Mutating a nanobody against ribonuclease P protein

The target is the protein component of ribonuclease P from Marispirochaeta.

Target sequence: MRKSPTSLSRDERLRRRGDITSLFAAGKSVSGGALRLVYRSNGSDTSRLLVTLRRKFGTAVERNRARRLVKEAYRIQKSNIRSGYDIGFVVYQKSMSYTETAEAMLSLLKRAGLYEN

Starting nanobody, numbered sequentially rather than by an antibody scheme: QVQLQESGGGLVQPGGSLTLSCAASGYTFSSYDNGWFRQAPGKENEGVAAILSDGSRTTYADSVKGRFTISRDNAKDTVYLRMNSLKPEDTAIYYCASLYIEEGGGSIHDYWGQGTQVTVSS

Folding the sequences together gives this model.
Amino acid sequence: MRKSPTSLSRDERLRRRGDITSLFAAGKSVSGGALRLVYRSNGSDTSRLLVTLRRKFGTAVERNRARRLVKEAYRIQKSNIRSGYDIGFVVYQKSMSYTETAEAMLSLLKRAGLYEN
Amino acid sequence: QVQLQESGGGLVQPGGSLTLSCAASGYTFSSYDNGWFRQAPGKENEGVAAILSDGSRTTYADSVKGRFTISRDNAKDTVYLRMNSLKPEDTAIYYCASLYIEEGGGSIHDYWGQGTQVTVSS
Repeated sequence: MRKSPTSLSRDERLRRRGDITSLFAAGKSVSGGALRLVYRSNGSDTSRLLVTLRRKFGTAVERNRARRLVKEAYRIQKSNIRSGYDIGFVVYQKSMSYTETAEAMLSLLKRAGLYEN
Repeated sequence: QVQLQESGGGLVQPGGSLTLSCAASGYTFSSYDNGWFRQAPGKENEGVAAILSDGSRTTYADSVKGRFTISRDNAKDTVYLRMNSLKPEDTAIYYCASLYIEEGGGSIHDYWGQGTQVTVSS
């Protein structure tokens, strides 16, 4: 059985605790209410993504959906996003549509100077 | 019940030094990573320095590398930020935060202090 690899290019996933701590505590942040973007240059040609949720976000179903929507919106925009950054999204708002998620993400990426074109 | 209390802020001239302290209580401090953050008027909150729970790794924002040093004393439940060669652009409210990162980064739990003002001015 072959299912979608778990975020799944190893090189594009931010997963080590020390790297996550460095992103949040030594990175820059912009907030838009529904999402918060944290970002930090990582010294390589490859960006890495973390999707995480606020405390007490909701049920397991709601949490999984929120993570999936943000990951999908990121994947579709990836070619327009500057490489070489560790990038974290914190989800605050439940029940966003894909379109709302993508619009919130794009707004934050532009404010952070990470969106090309 | 969880408390983080910053101290050591104040007014200092350019080129001066300050050391901030953050005393933690009400939780198992030694299990948490810690960071210092700052927010200047009209600007976004930004991370300044990070230290892992066991002290084995520190990370700094580019704007403070070489001037600031983060450290922790788990016996005293305290984290420090030693700030040297201070510049006017370092003026901000400085916040201490503790971070617990759930397995795989699925959720991040954070506790924040109330902040201490640092002003660098002639």

All structures and outcomes here are computed predictions, and none has been checked by experiment.

1. Q: In the binder's CDR3, His109 rests against target Arg55. What does H109D do? A: The modelled interaction gets stronger, and this becomes the running best. Asp109 forms salt bridges with target Arg54 and Arg55 and hydrogen-bonds to the Arg55 backbone. A negative charge probably suits this positive loop.

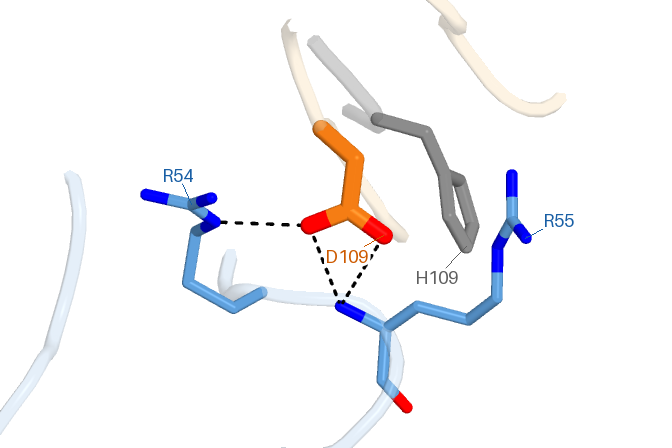
H109D beside target Arg54 and Arg55, with the old side chain gray, the new one orange and target residues blue. Each close-up shows one of several predicted models, with close polar atoms joined by dashes; the text goes by what most predictions agree on, which may be fewer bonds.

2. Q: Binder Arg57 in CDR2 pairs with target Asp19 and hydrogen-bonds to Ser22, while the backbone of Gly106 in CDR3 bonds to target Thr52 and Arg67. How does R57E/G106Y fare? A: It scores below the running best and is dropped. Glu57 pairs with target Arg16 instead, and Tyr106 leans on Arg67 without the backbone bond to it. Either change could be responsible.

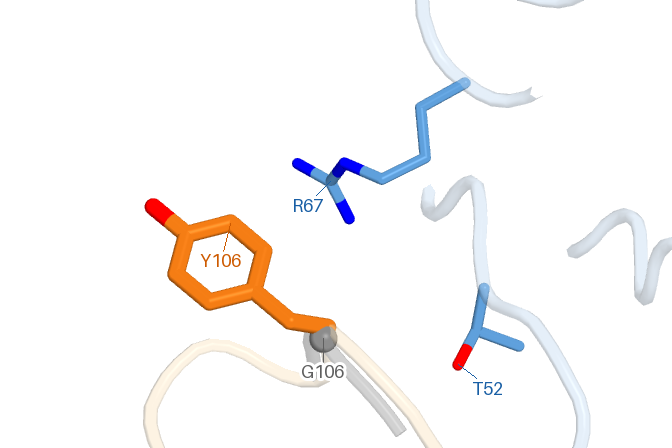
G106Y with target Thr52 and Arg67.

3. Q: Binder Asp109 pairs with target Arg54 and Arg55. What follows from D109W? A: The design is predicted to bind much more weakly and is discarded. Trp109 still lies against Arg55, but the salt bridges vanish, suggesting that charge matters more here than bulk.

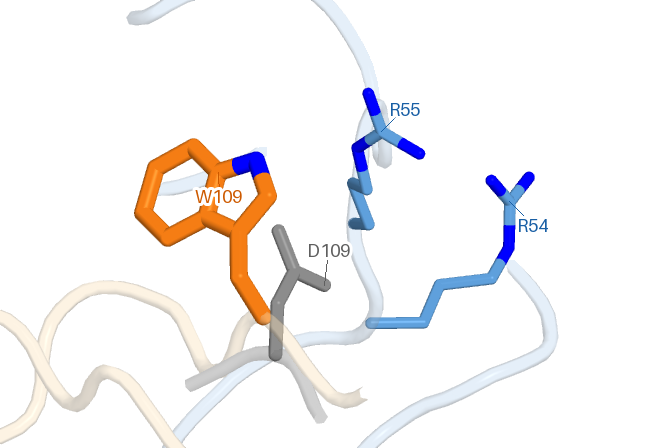
D109W with target Arg54 and Arg55.

4. Q: Binder Thr59 in CDR2 hydrogen-bonds to target Ser22 and touches Ala26, and Tyr100 in CDR3 lies against target Arg55. What about T59I/Y100T? A: The modelled interface deteriorates sharply, so neither stays. Ile59 contacts target Thr21 and Ser22 but has no hydroxyl for the hydrogen bond, and Thr100 hardly reaches Arg55. The two effects cannot be separated.

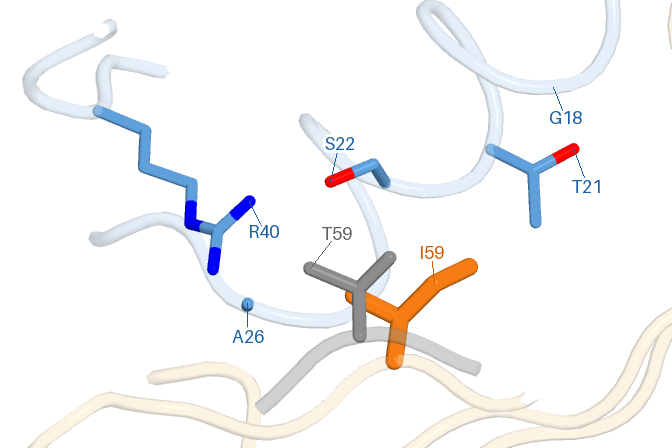
T59I with target Gly18, Thr21, Ser22, Ala26 and Arg40.

5. Q: Binder Asp33 in CDR1 pairs with target Arg17 and hydrogen-bonds to Thr21, while binder Tyr100 contacts target Arg55. How does D33E/Y100F compare? A: It scores far below the running best and is set aside. Phe100 still meets Arg55. Glu33 keeps the salt bridge but loses Thr21, so the longer acid may fit poorly.

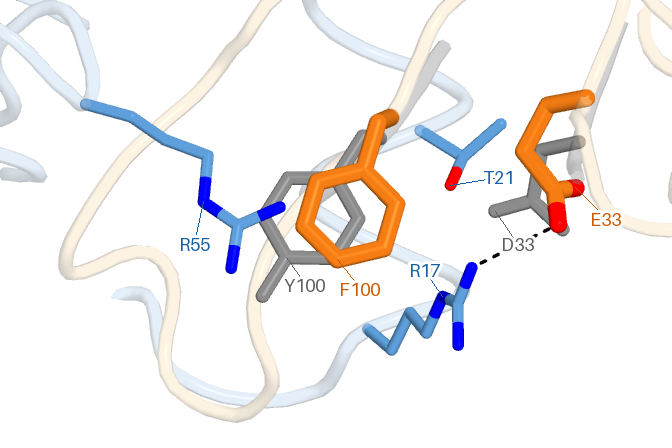
D33E/Y100F with target Arg17, Thr21 and Arg55.

6. Q: Binder Ala50 in CDR2 sits against target Thr21 and Ala25, and Gly104 in CDR3 grazes target Leu14, Arg15, Ile20 and Leu50. What does A50H/G104M bring? A: The pair is predicted to impair binding severely and is dropped. His50 touches the same residues and Met104 adds no firm contact, while binder Asp33 loses target Arg17 and Thr21. Added bulk may shift the binder on this helix.

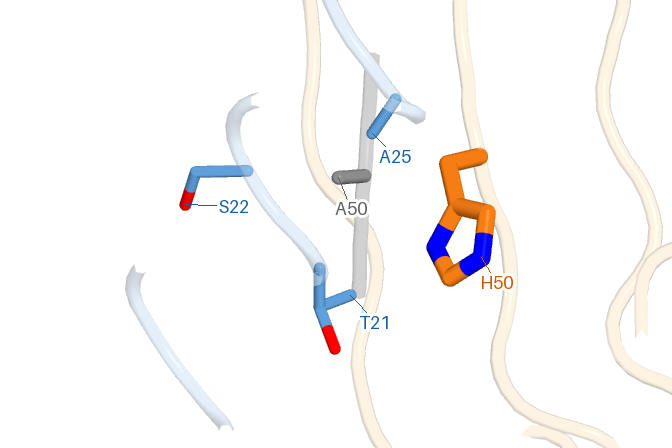
A50H with target Thr21, Ser22 and Ala25.

7. Q: Binder Arg57 holds target Asp19 and Ser22, and Leu99 in CDR3 brushes target Thr21, Phe24 and Ala25. What happens with R57W/L99P? A: It scores far below the running best and is not kept. The predicted arrangement is too uncertain to read contacts from. Tryptophan cannot form the salt bridge, and proline might distort CDR3, but both explanations are conjecture.

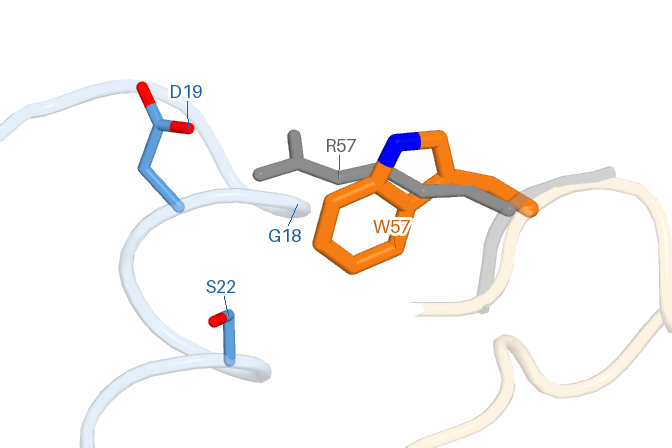
R57W with target Gly18, Asp19 and Ser22.

8. Q: The backbone of binder Gly105 in CDR3 bonds to target Thr52, and binder Asp109 pairs with target Arg54 and Arg55. Where does G105Y/D109N land? A: The modelled interaction gets much weaker, and both are discarded. The Tyr105 backbone bonds to target Arg67 instead, and Asn109 hydrogen-bonds to Arg55 without salt bridges. Lost charge would fit round 3, though tyrosine may contribute.

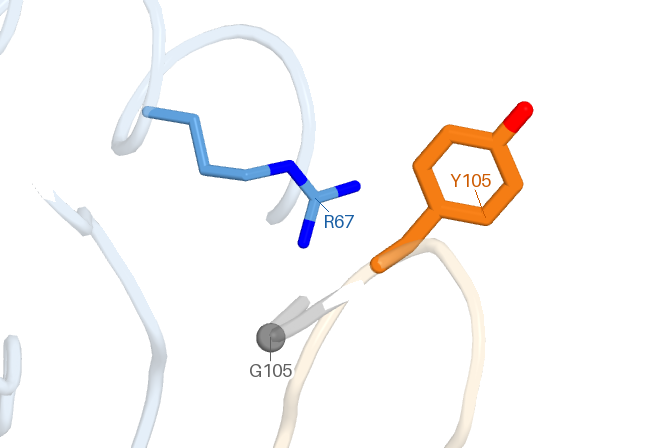
G105Y with target Arg67, the old binder laid onto the new pose.

9. Q: In CDR1, the backbone of binder Ser31 bonds to target Arg17, and Gly35 only grazes target Ala25. What is the effect of S31R/G35Y? A: Predicted binding is about unchanged, and the running best stands. Tyr35 settles against target Thr21, Phe24 and Ala25, but Arg31 finds no steady partner and binder Asp33 loses Thr21. Gains and losses may cancel.

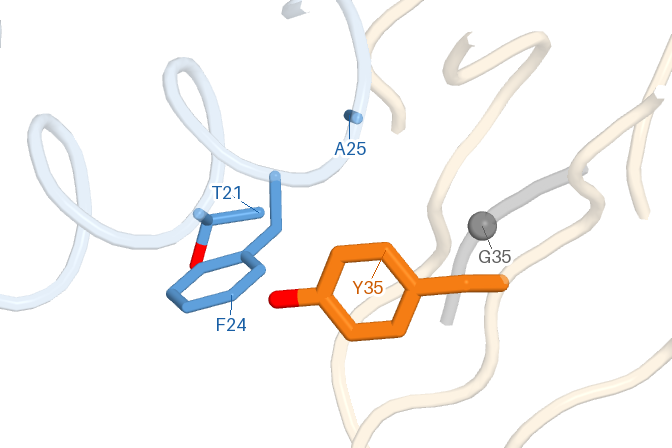
G35Y with target Thr21, Phe24 and Ala25.

10. Q: Binder Tyr100 contacts target Arg55, and the binder's Gly106 backbone bonds to target Thr52 and Arg67. What comes of Y100F/G106A? A: The design is predicted to bind more tightly and becomes the running best. Phe100 has no steady contact, the Ala106 backbone bonds to target Arg63 and Arg67, and binder Ser107 now rests on Arg55. Alanine may steady the loop, though neither mutation is tested alone.

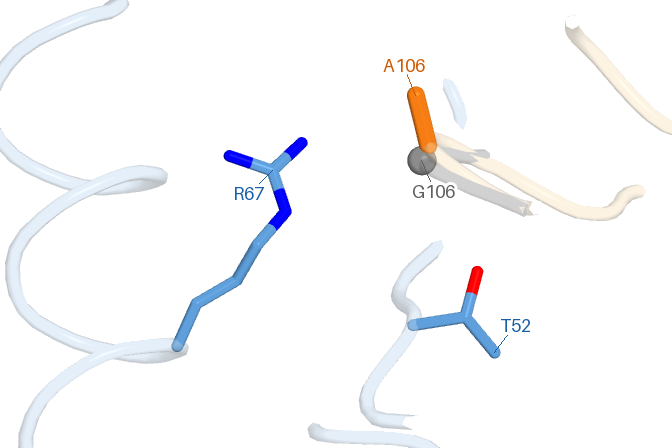
G106A with target Thr52 and Arg67.

11. Q: Binder Gly105 makes a backbone hydrogen bond to target Thr52. What does G105H do? A: The modelled interface deteriorates greatly, so glycine stays. His105 loses that bond and only skims target Arg63 and Arg67. Tyrosine here also lost it, so the loop probably needs glycine's small size or flexibility.

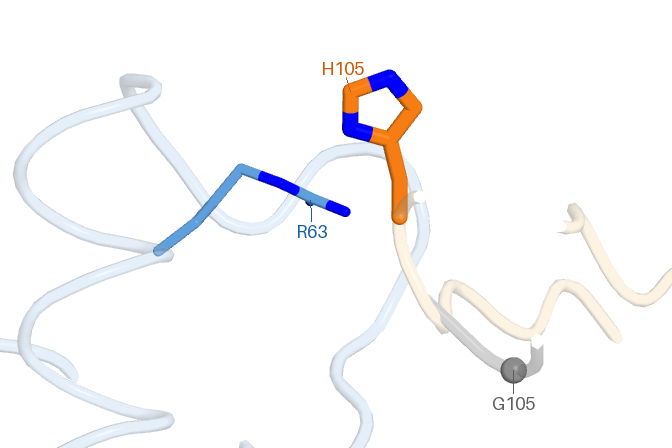
G105H with target Arg63, the old binder laid onto the new pose.

12. Q: Binder Asp33 engages target Arg17 and Thr21, and Leu52 in CDR2 touches target Gly18 and Thr21. How does D33H/L52F fare? A: It is predicted to bind far more weakly and is dropped. His33 has no lasting contact, Phe52 keeps only Thr21, and binder Arg57 loses its salt bridge to target Asp19. Removing the acid beside Arg17 is one likely cost.

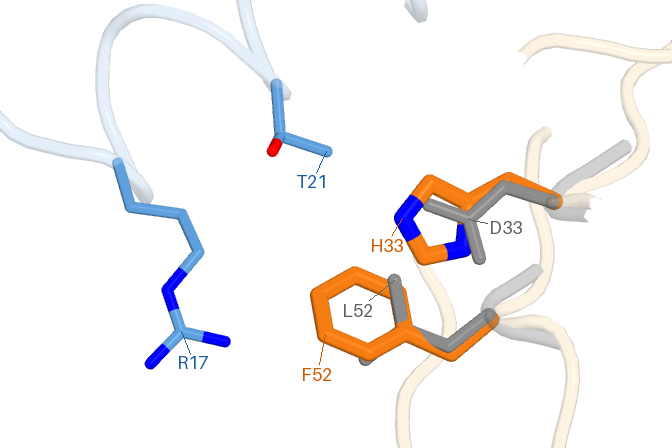
D33H/L52F with target Arg17 and Thr21, the old binder laid onto the new pose.

13. Q: In CDR3, binder Phe100 has no steady partner and Ser107 rests on target Arg55. What about F100D/S107I? A: The modelled interaction gets far weaker, and the pair is set aside. Asp100 also lacks a partner, Ile107 meets target Phe24, and binder Ala106 and Ile108 lose backbone bonds to the target. The loop seems to be displaced.

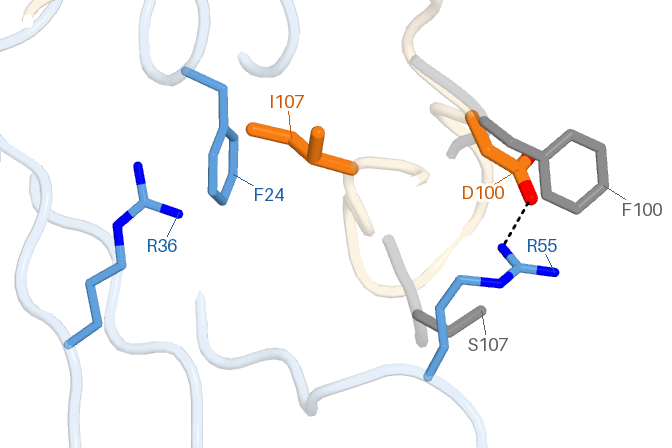
F100D/S107I with target Phe24, Arg36 and Arg55, the old binder laid onto the new pose.

14. Q: Binder Leu52 touches target Gly18 and Thr21, and the binder's Ala106 backbone bonds to target Arg63 and Arg67. What follows from L52Y/A106P? A: The pair is predicted to impair binding heavily and is discarded. Tyr52 contacts target Arg17 and Gly18, while Pro106 touches target Ile20 and loses those backbone bonds. Proline may reshape the loop, but as in round 12, a ring at position 52 accompanies loss of the Asp19 salt bridge.

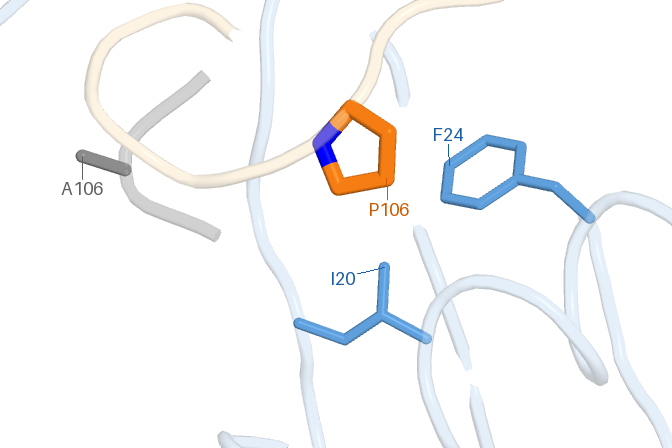
A106P with target Ile20 and Phe24, the old binder laid onto the new pose.

15. Q: In CDR3, binder Phe100 lacks a steady contact and Asp110 pairs with target Arg54. How does F100D/D110E compare? A: The modelled interface improves, and both mutations enter the running best. Glu110 pairs with target Arg36 instead. Asp100 has no steady partner, though its charge may suit this arginine-rich surface. The contacts do not settle the credit, but Asp100 being tolerated points to S107I as the likelier problem in round 13.

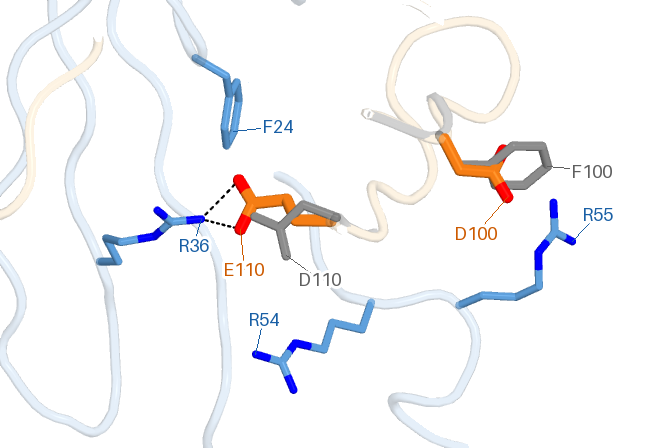
F100D/D110E with target Phe24, Arg36, Arg54 and Arg55.

16. Q: Binder Ala50 sits against target Thr21 and Ala25, and binder Thr59 hydrogen-bonds to target Ser22 and touches Ala26. What does A50G/T59Y bring? A: It scores about level with the running best, which stays. Tyr59 spreads over target Gly18, Thr21 and Ser22, but Gly50 hardly reaches Ala25 and binder Arg57 loses its bonds to Asp19 and Ser22. New packing perhaps offsets the lost polar contacts.

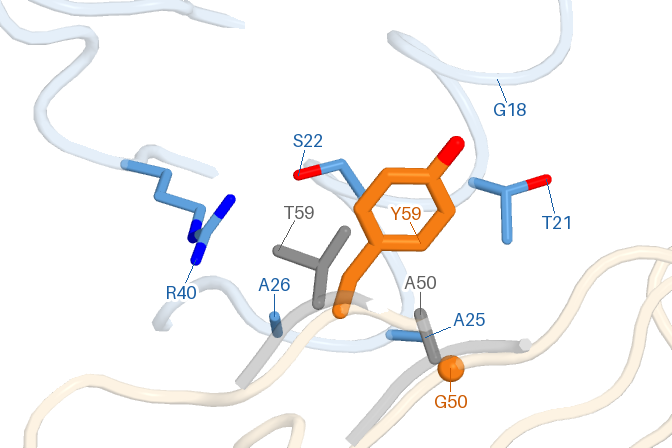
A50G/T59Y with target Gly18, Thr21, Ser22, Ala25, Ala26 and Arg40.

The best design overall comes from round 15 and carries Y100D/G106A/H109D/D110E, all in CDR3. It scores far above the start, and its interface is predicted with confidence.

Final sequence: QVQLQESGGGLVQPGGSLTLSCAASGYTFSSYDNGWFRQAPGKENEGVAAILSDGSRTTYADSVKGRFTISRDNAKDTVYLRMNSLKPEDTAIYYCASLDIEEGGASIDEYWGQGTQVTVSS

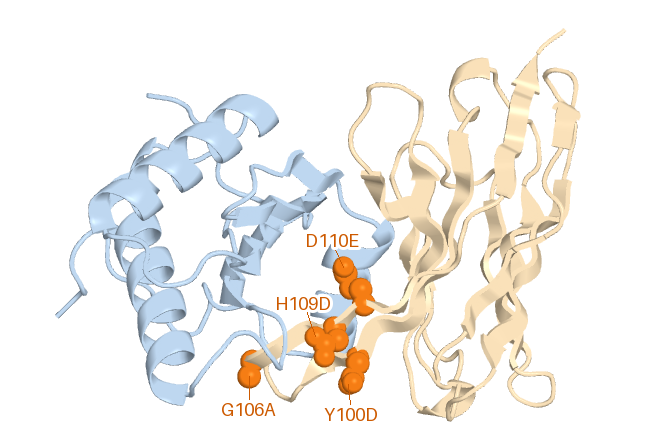
The whole final complex, with the target pale blue, the binder pale orange and side chains that differ from the start as orange spheres.

What does this target want? Along its helix from Arg17 to Ala26, the predictions favor keeping binder Asp33 for Arg17 and Thr21, Arg57 for Asp19 and Ser22, and compact Ala50 and Leu52 for packing, though these positions change only in paired mutations. Binder Phe37 and Ile108 cover target Phe24, framework Glu44 pairs with target Arg111, and the backbone of binder residues 47 to 49 bonds to target Ala25 and Gly27.

In CDR3, the predictions favor acids facing the target's arginines. Asp109 has the clearest support, although in the final model it bonds to the backbone of target Arg55 while binder Glu102 supplies the salt bridge and Glu110 pairs with target Arg36. They also favor small residues at Gly105, Ala106 and Ser107, which lie by target Thr52, Arg67 and Arg55. They weigh against bulky side chains or proline in that stretch, and against giving up the acid at position 33 or 109.